Substitutions in a minibinder against adenylate kinase

The surface we are looking at on adenylate kinase has two main parts. One is a helix whose exposed face mixes hydrophobic side chains with acidic and polar ones. The other is a stretch of strand and loop that offers backbone hydrogen bonds and a tyrosine ring. Our binder, a 63-residue minibinder, covers both.

Here is the target sequence: MSITIIAGVPGVGLSTLVRTARRQLTDEYQVINFGDVMLEQAAMDDQATNRAELGALERRETLRLQRRASEYVADAAREMAVLLTTHLAVRTDAGYLPGLPDDVLRELAPNQFVLVEAQLNTIQTRREQSNRAYGSTSDVTVEFEQDLNRTAGMQYASAVNVPIHLIENEGDVDEAATELINII

And here is the starting design: SKEEMFRQVLKGIARKLDDELEKGNFDFLYFSKKKLKELFKEVLKEKGFDYEITDKEMKELLG

Predicted complex (target, then binder):
Amino acid sequence: MSITIIAGVPGVGLSTLVRTARRQLTDEYQVINFGDVMLEQAAMDDQATNRAELGALERRETLRLQRRASEYVADAAREMAVLLTTHLAVRTDAGYLPGLPDDVLRELAPNQFVLVEAQLNTIQTRREQSNRAYGSTSDVTVEFEQDLNRTAGMQYASAVNVPIHLIENEGDVDEAATELINII
Amino acid sequence: SKEEMFRQVLKGIARKLDDELEKGNFDFLYFSKKKLKELFKEVLKEKGFDYEITDKEMKELLG
Repeated sequence: MSITIIAGVPGVGLSTLVRTARRQLTDEYQVINFGDVMLEQAAMDDQATNRAELGALERRETLRLQRRASEYVADAAREMAVLLTTHLAVRTDAGYLPGLPDDVLRELAPNQFVLVEAQLNTIQTRREQSNRAYGSTSDVTVEFEQDLNRTAGMQYASAVNVPIHLIENEGDVDEAATELINII
Repeated sequence: SKEEMFRQVLKGIARKLDDELEKGNFDFLYFSKKKLKELFKEVLKEKGFDYEITDKEMKELLG
């Protein structure tokens, strides 16, 4: 079954976009968040219980969790098509790491990538309206992370020779959801 | 301002990453905080800013 990777920085409206699109799809899809799978695996091993602790892990341990998460997603995709939400460049205490290292990317074998982006003021507004704590305290860092996510996405799509699409999620979620449905 | 200077430097770093991808250098995505600090100083110099970013400032910007 297919795997579509859908990525955007926190505050871009990714969850609402994917949920809105899923309600309109006629085929069955499962929505899986890669970070949630990683956290579940880490919690089972008593390594981390929240996203902050996940980001504090050593590079080698992060890679191990990414590999286990990719195996879980690949197994899930045997049963039903997957819409996989993730970050393509991951901020950690050690620095920035690829969200989908080569082994992980090849295990997933995605059919396509979708980048969801928005202008800084849109992201800021959405972050202010949310109860979720975000890891960035600076607007300049948000712009940088969106740039990294785009660069990483281009690299991943090229490495596995699949299309990458861009959706600008600036205001009307129904318009962005229609674009996503036409891609899927 | 210092914030605008940092913004311009980070945009410069992002542009360097895009340039490396266009050249086919896909290894450029792996970078530690040490490499980030090195890139930050390099771009500061390239843009003509006479500023030495502290470790505290680097942590506040990039963790």

The binder's first helix lies along the target helix, over Val140 and Phe144. The following binder loop and the start of the second helix meet the strand around target Tyr96, and the third helix ends near target Thr141.

Nothing here is measured in a lab: the structures are predicted, and each effect is judged by a model's rating of the interface. Every candidate is made from the best design so far and compared with it.

We begin with p.Arg7Asn/p.Leu17Tyr, both in the first helix, and the predicted effect is strongly negative. Binder Arg7 rests on target Val140 and forms a salt bridge with Glu143, while binder Leu17 only grazes target Leu148 and Thr151. The candidate cannot be placed reliably, so we have no new contacts to read. Lost charge or added bulk could be responsible. We keep the starting design.

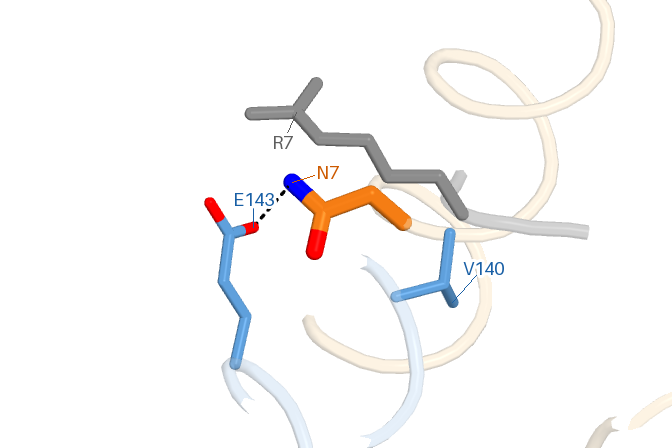
Here is p.Arg7Asn by target Val140 and Glu143, with the old side chain gray, the new one orange and target residues blue. Throughout, dashed lines are the polar contacts of just the one model drawn; the description keeps to bonds found in a majority of the models.

In the binder's loop, p.Phe26Gln/p.Phe31Leu scores far above the starting design. Phe26 lies against target Gln155 and Ser158, with a backbone hydrogen bond to the former, whereas glutamine hardly reaches the target. Leu31 preserves phenylalanine's backbone pairing with target Tyr96 and its packing against Tyr96 and Leu148. Smaller side chains may let the loop settle better, though we cannot separate their effects. Both are carried forward.

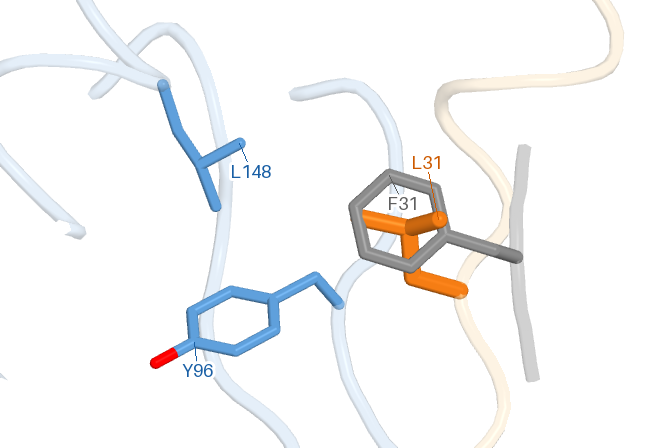
This is p.Phe31Leu beside target Tyr96 and Leu148.

With p.Lys11Arg/p.Tyr30Phe, the predicted effect is negative. In the first helix, arginine moves the salt bridge at position 11 from target Asp147 to Glu143. In the loop, Tyr30 spans target Arg59, Leu97 and Pro98, and phenylalanine, lacking the hydroxyl, loses Pro98. Either change could carry the cost, and neither is kept.

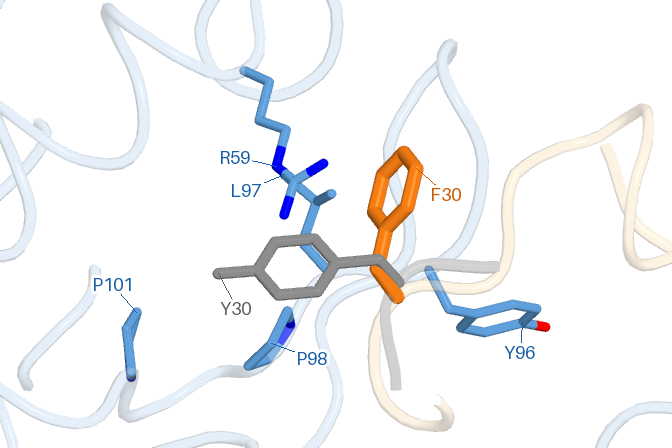
We see p.Tyr30Phe among target Arg59, Leu97 and Pro98.

The candidate p.Arg7Leu/p.Leu36Tyr scores below the best design so far. Leu7 still reaches target Val140 and Glu143 but cannot form a salt bridge. In the second helix, Leu36 touches target Tyr96 and Phe144, while tyrosine retains only Phe144. Binder Leu31 also loses target Leu148. The missing charge pair is a plausible cause, though it is not tested alone.

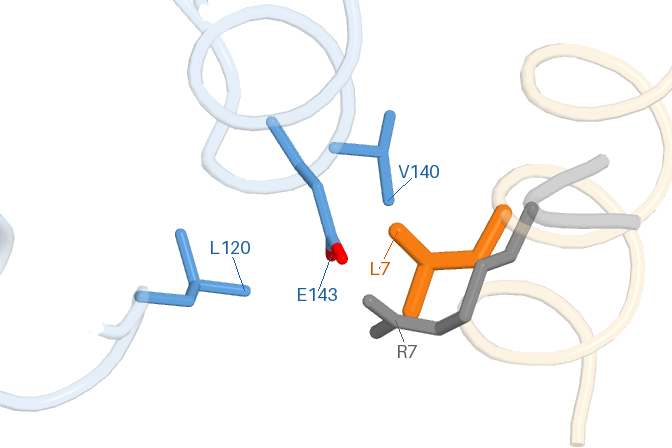
Target Leu120, Val140 and Glu143 appear with p.Arg7Leu.

Back in the loop, p.Gln26Pro has a positive predicted effect and is kept. Glutamine only brushes target Asp102 and Gln155, and proline makes no consistent contact, so direct packing does not explain the gain. Proline restricts the backbone and may hold the loop in a suitable shape. Nearby, binder Phe28 now meets target Thr151 and Gln155.

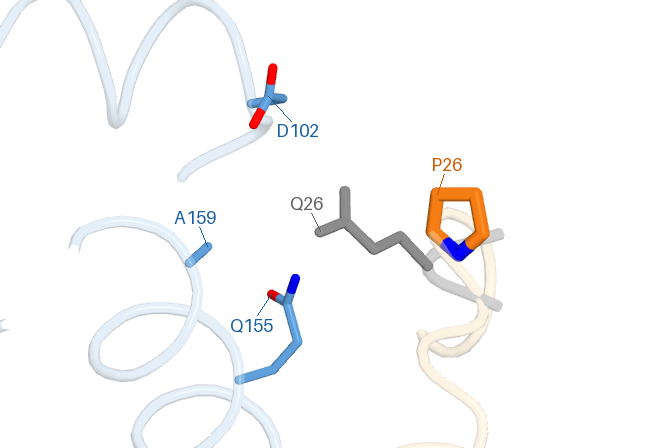
Here is p.Gln26Pro with target Asp102, Gln155 and Ala159.

Next, p.Ala14Ile, in the middle of the first helix, scores above the best design so far. Alanine already touches target Phe144 and Asp147, and isoleucine keeps both while extending to Leu148. A larger, branched hydrophobic side chain probably fills the space between the helices better than a methyl group. We carry Ile14 forward.

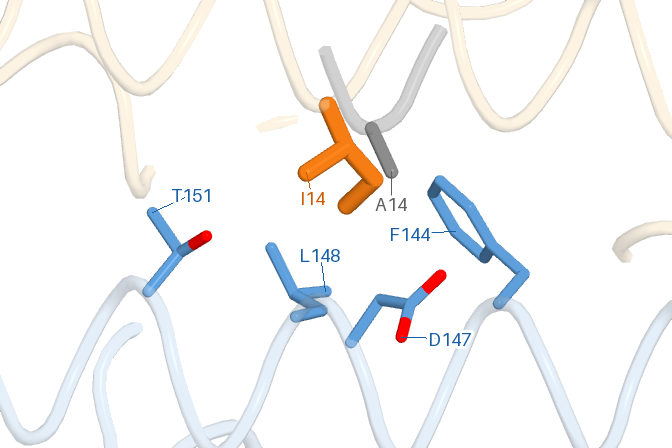
This view shows p.Ala14Ile against target Phe144, Asp147 and Leu148.

For p.Phe6Tyr, the predicted effect is neutral. Either ring, early in the first helix, only skims target Val140, so the added hydroxyl appears to have little to do at the interface. Phe6 stays.

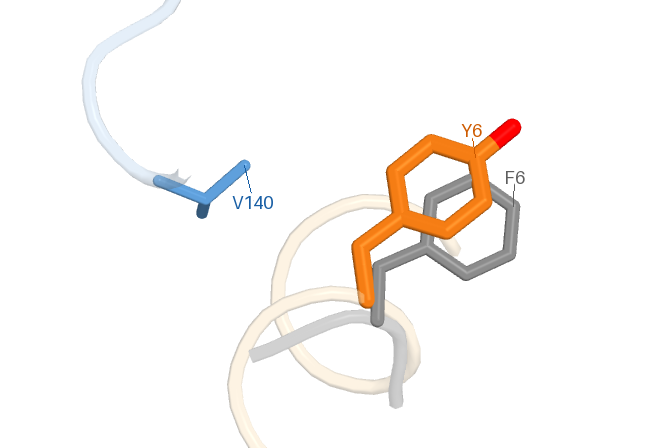
We see p.Phe6Tyr near target Val140.

The pair p.Asp18His/p.Leu36Met scores about level with the best design so far. In the first helix, histidine preserves aspartate's hydrogen bond to target Thr151 and adds contact with Met154. At binder position 36, methionine trades target Tyr96 for Phe144. These changes may be individually harmless or may cancel, and neither is adopted.

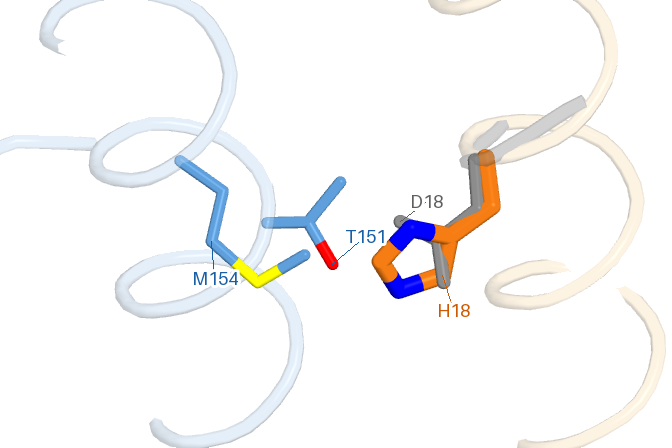
Target Thr151 and Met154 are drawn with p.Asp18His.

With p.Leu10Phe/p.Ile14Val, the prediction is essentially unchanged. Phenylalanine covers target Val140 and Phe144, as leucine does. One helical turn along, valine keeps target Phe144 and Asp147 but falls short of Leu148. That contact may be dispensable, or the larger ring may compensate for the smaller neighbor. We retain Leu10 and Ile14.

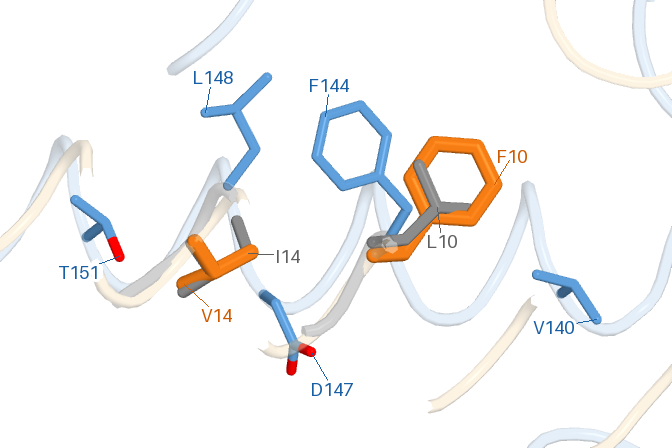
Here is p.Leu10Phe/p.Ile14Val along target Val140, Phe144, Asp147 and Leu148.

Near the binder's amino terminus, p.Glu3Gln has a neutral predicted effect. Glutamate leans on target Val140 but puts its negative charge close to Asp139. Glutamine removes that charge and also loosens the contact with Val140, so relief from repulsion may be offset by poorer packing. The substitution is not kept.

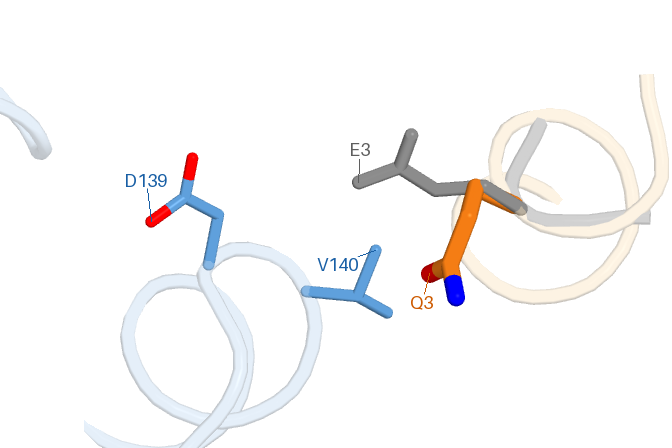
This is p.Glu3Gln beside target Asp139 and Val140.

The loop substitution p.Tyr30Leu scores below the best design so far. Tyrosine lies across target Arg59, Leu97 and Pro98, whereas leucine holds only Arg59. Hydrophobicity alone seems insufficient here, and the patch probably suits the reach and flat face of tyrosine, which we keep.

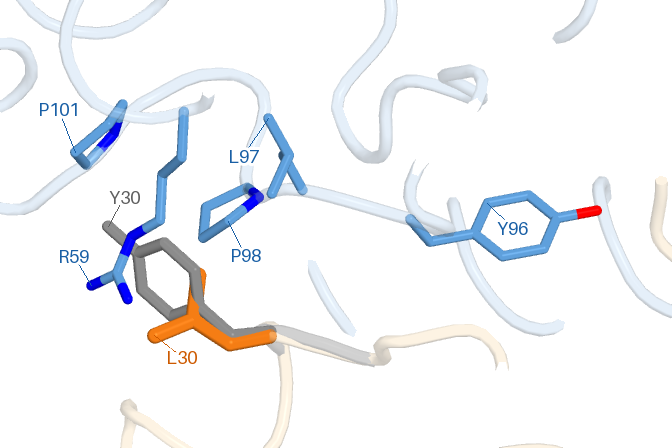
Target Arg59, Leu97 and Pro98 are shown around p.Tyr30Leu.

One residue along, p.Leu31Tyr has a strongly negative predicted effect. The backbone hydrogen bond to target Tyr96 survives, but leucine's packing against Tyr96 and Leu148 disappears. Elsewhere, binder Asp18 loses its hydrogen bond to target Thr151, and binder Leu29 leaves target Tyr156. A long ring with a polar tip probably fits poorly between strand and helix, disturbing the loop. Leu31 remains.

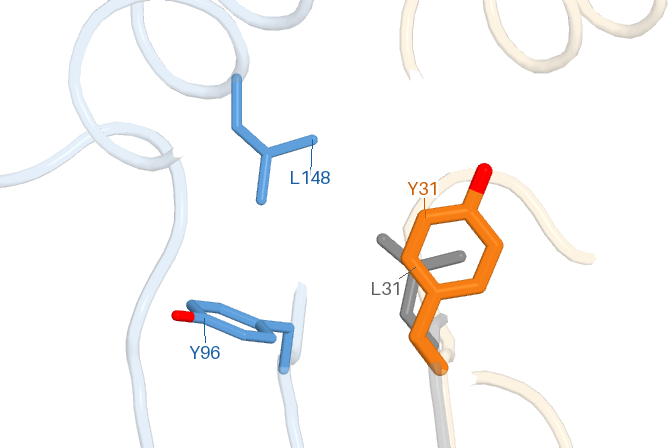
We see p.Leu31Tyr with target Tyr96 and Leu148.

At opposite ends of the first helix, p.Glu3Val/p.Leu21Ile scores on a par with the best design so far. Valine removes the charge near target Asp139 but scarcely reaches Val140. Isoleucine sits against target Gln155 as leucine does. Neither appears to add direct packing, and we leave both behind.

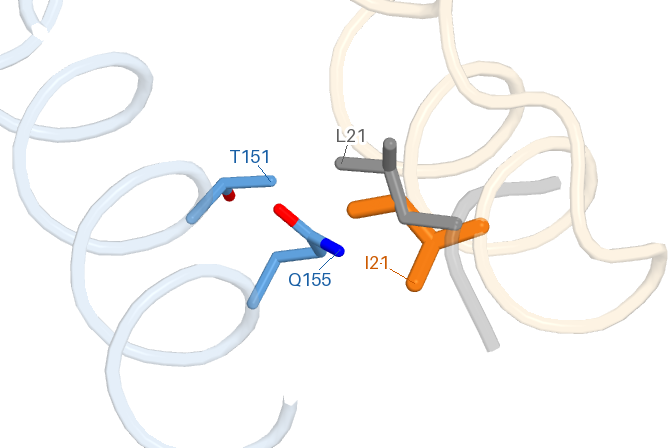
Here is p.Leu21Ile next to target Thr151 and Gln155.

For p.Tyr30Lys, the predicted effect is negative. Lysine still touches target Pro98, but gives up tyrosine's packing against Arg59 and Leu97 and brings a positive charge near that arginine. Reduced coverage and repulsion probably both contribute. Tyr30 stays.

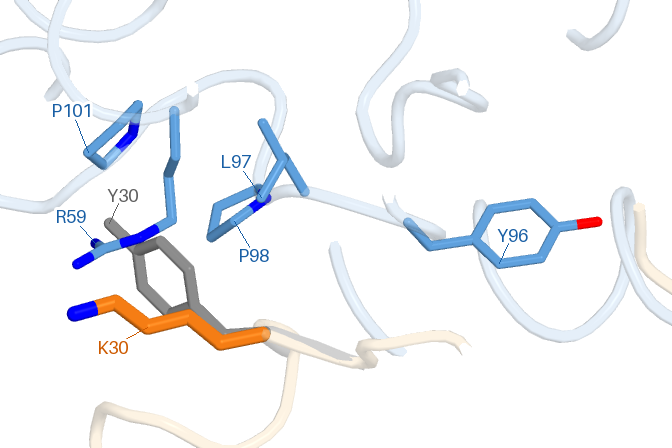
This view places p.Tyr30Lys among target Arg59, Leu97 and Pro98.

The candidate p.Glu3Met/p.Leu17Val scores above the best design so far. Methionine is long, flexible and uncharged, and it keeps the contact with target Val140 without repelling Asp139, a combination that glutamine and valine miss. Val17, like leucine, remains at the fringe of target Leu148 and Thr151. Binder Asp18 loses its hydrogen bond to that threonine. Met3 offers the clearer explanation, but neither substitution is isolated. Both go forward.

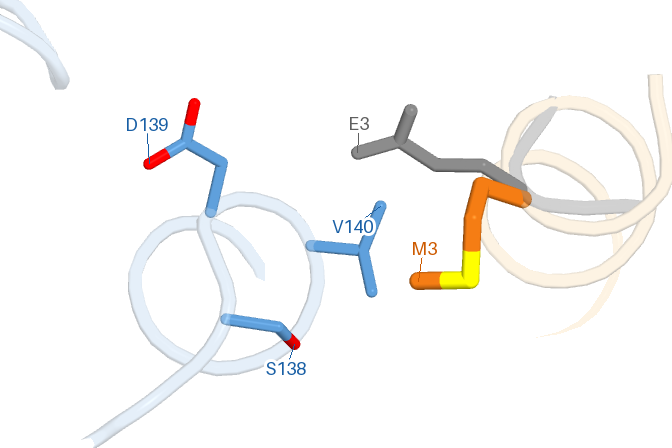
Target Ser138, Asp139 and Val140 accompany p.Glu3Met.

In the third helix, p.Leu62Phe has a neutral predicted effect. Phenylalanine keeps leucine's contact with target Phe144, reaches Tyr96 and gains a backbone hydrogen bond to Arg91. Meanwhile, binder Leu31 loses its packing against target Tyr96, so one contact may simply replace another. We keep Leu62.

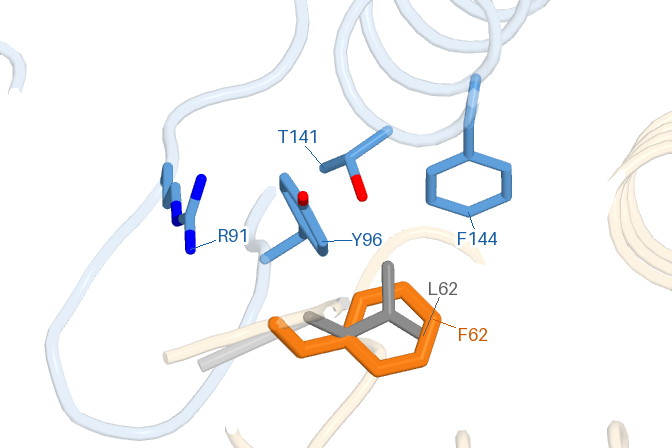
Here is p.Leu62Phe with target Arg91, Tyr96 and Phe144.

Returning to the first helix, p.Arg7Trp scores far below the best design so far. Arginine lays its chain over target Val140 and pairs its charge with Glu143. With tryptophan, the model finds no dependable arrangement of the complex. We can only infer that a bulky, neutral ring both forfeits the salt bridge and fits poorly. Arg7 is retained.

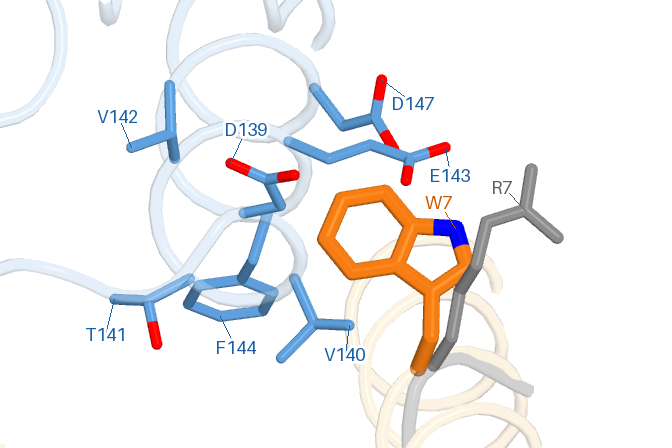
We see p.Arg7Trp laid onto the earlier design's pose, near target Val140, Glu143 and Phe144.

The best design overall carries p.Glu3Met/p.Ala14Ile/p.Leu17Val/p.Phe26Pro/p.Phe31Leu. It scores far above the start, and its interface is predicted with confidence.

Its sequence is: SKMEMFRQVLKGIIRKVDDELEKGNPDFLYLSKKKLKELFKEVLKEKGFDYEITDKEMKELLG

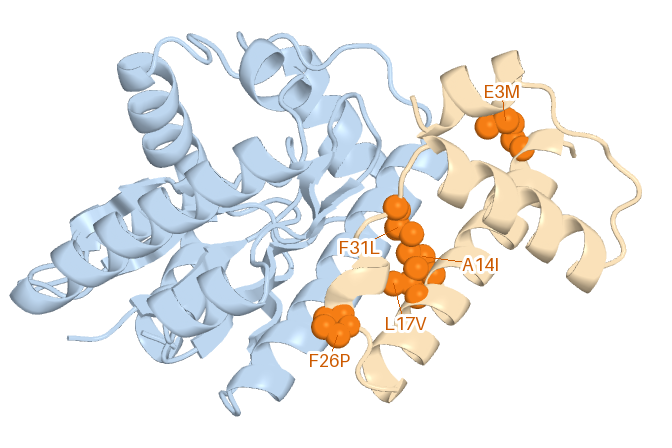
The whole final complex shows the target in pale blue and the binder in pale orange, with side chains that differ from the start as orange spheres.

So what does this target want from a binder? Along the target helix, the predictions favor hydrophobic side chains at binder positions 10, 13 and 14 around target Phe144, with isoleucine preferred to alanine at 14. Beside them, binder Arg7 and Lys11 supply positive charges for target Glu143 and Asp147. A long, neutral methionine at binder position 3 is favored, at least together with Val17.

In the binder's loop, the predictions favor proline at 26, probably for its shape, tyrosine at 30 to span target Arg59, Leu97 and Pro98, and leucine at 31 between target Tyr96 and Leu148. Binder Leu29, Leu36 and Leu62 extend the hydrophobic cover, while the backbones of binder Leu31, Lys33 and Leu61 hydrogen bond to target Tyr96, Ala94 and Thr141, respectively.

The predictions argue against giving up the binder's Arg7, putting leucine or lysine at position 30, or putting tyrosine at 31. Added contacts, as at binder positions 18 and 62, do not by themselves raise a design's rank. What the predictions favor is side chains matched in size and charge to the patch they cover.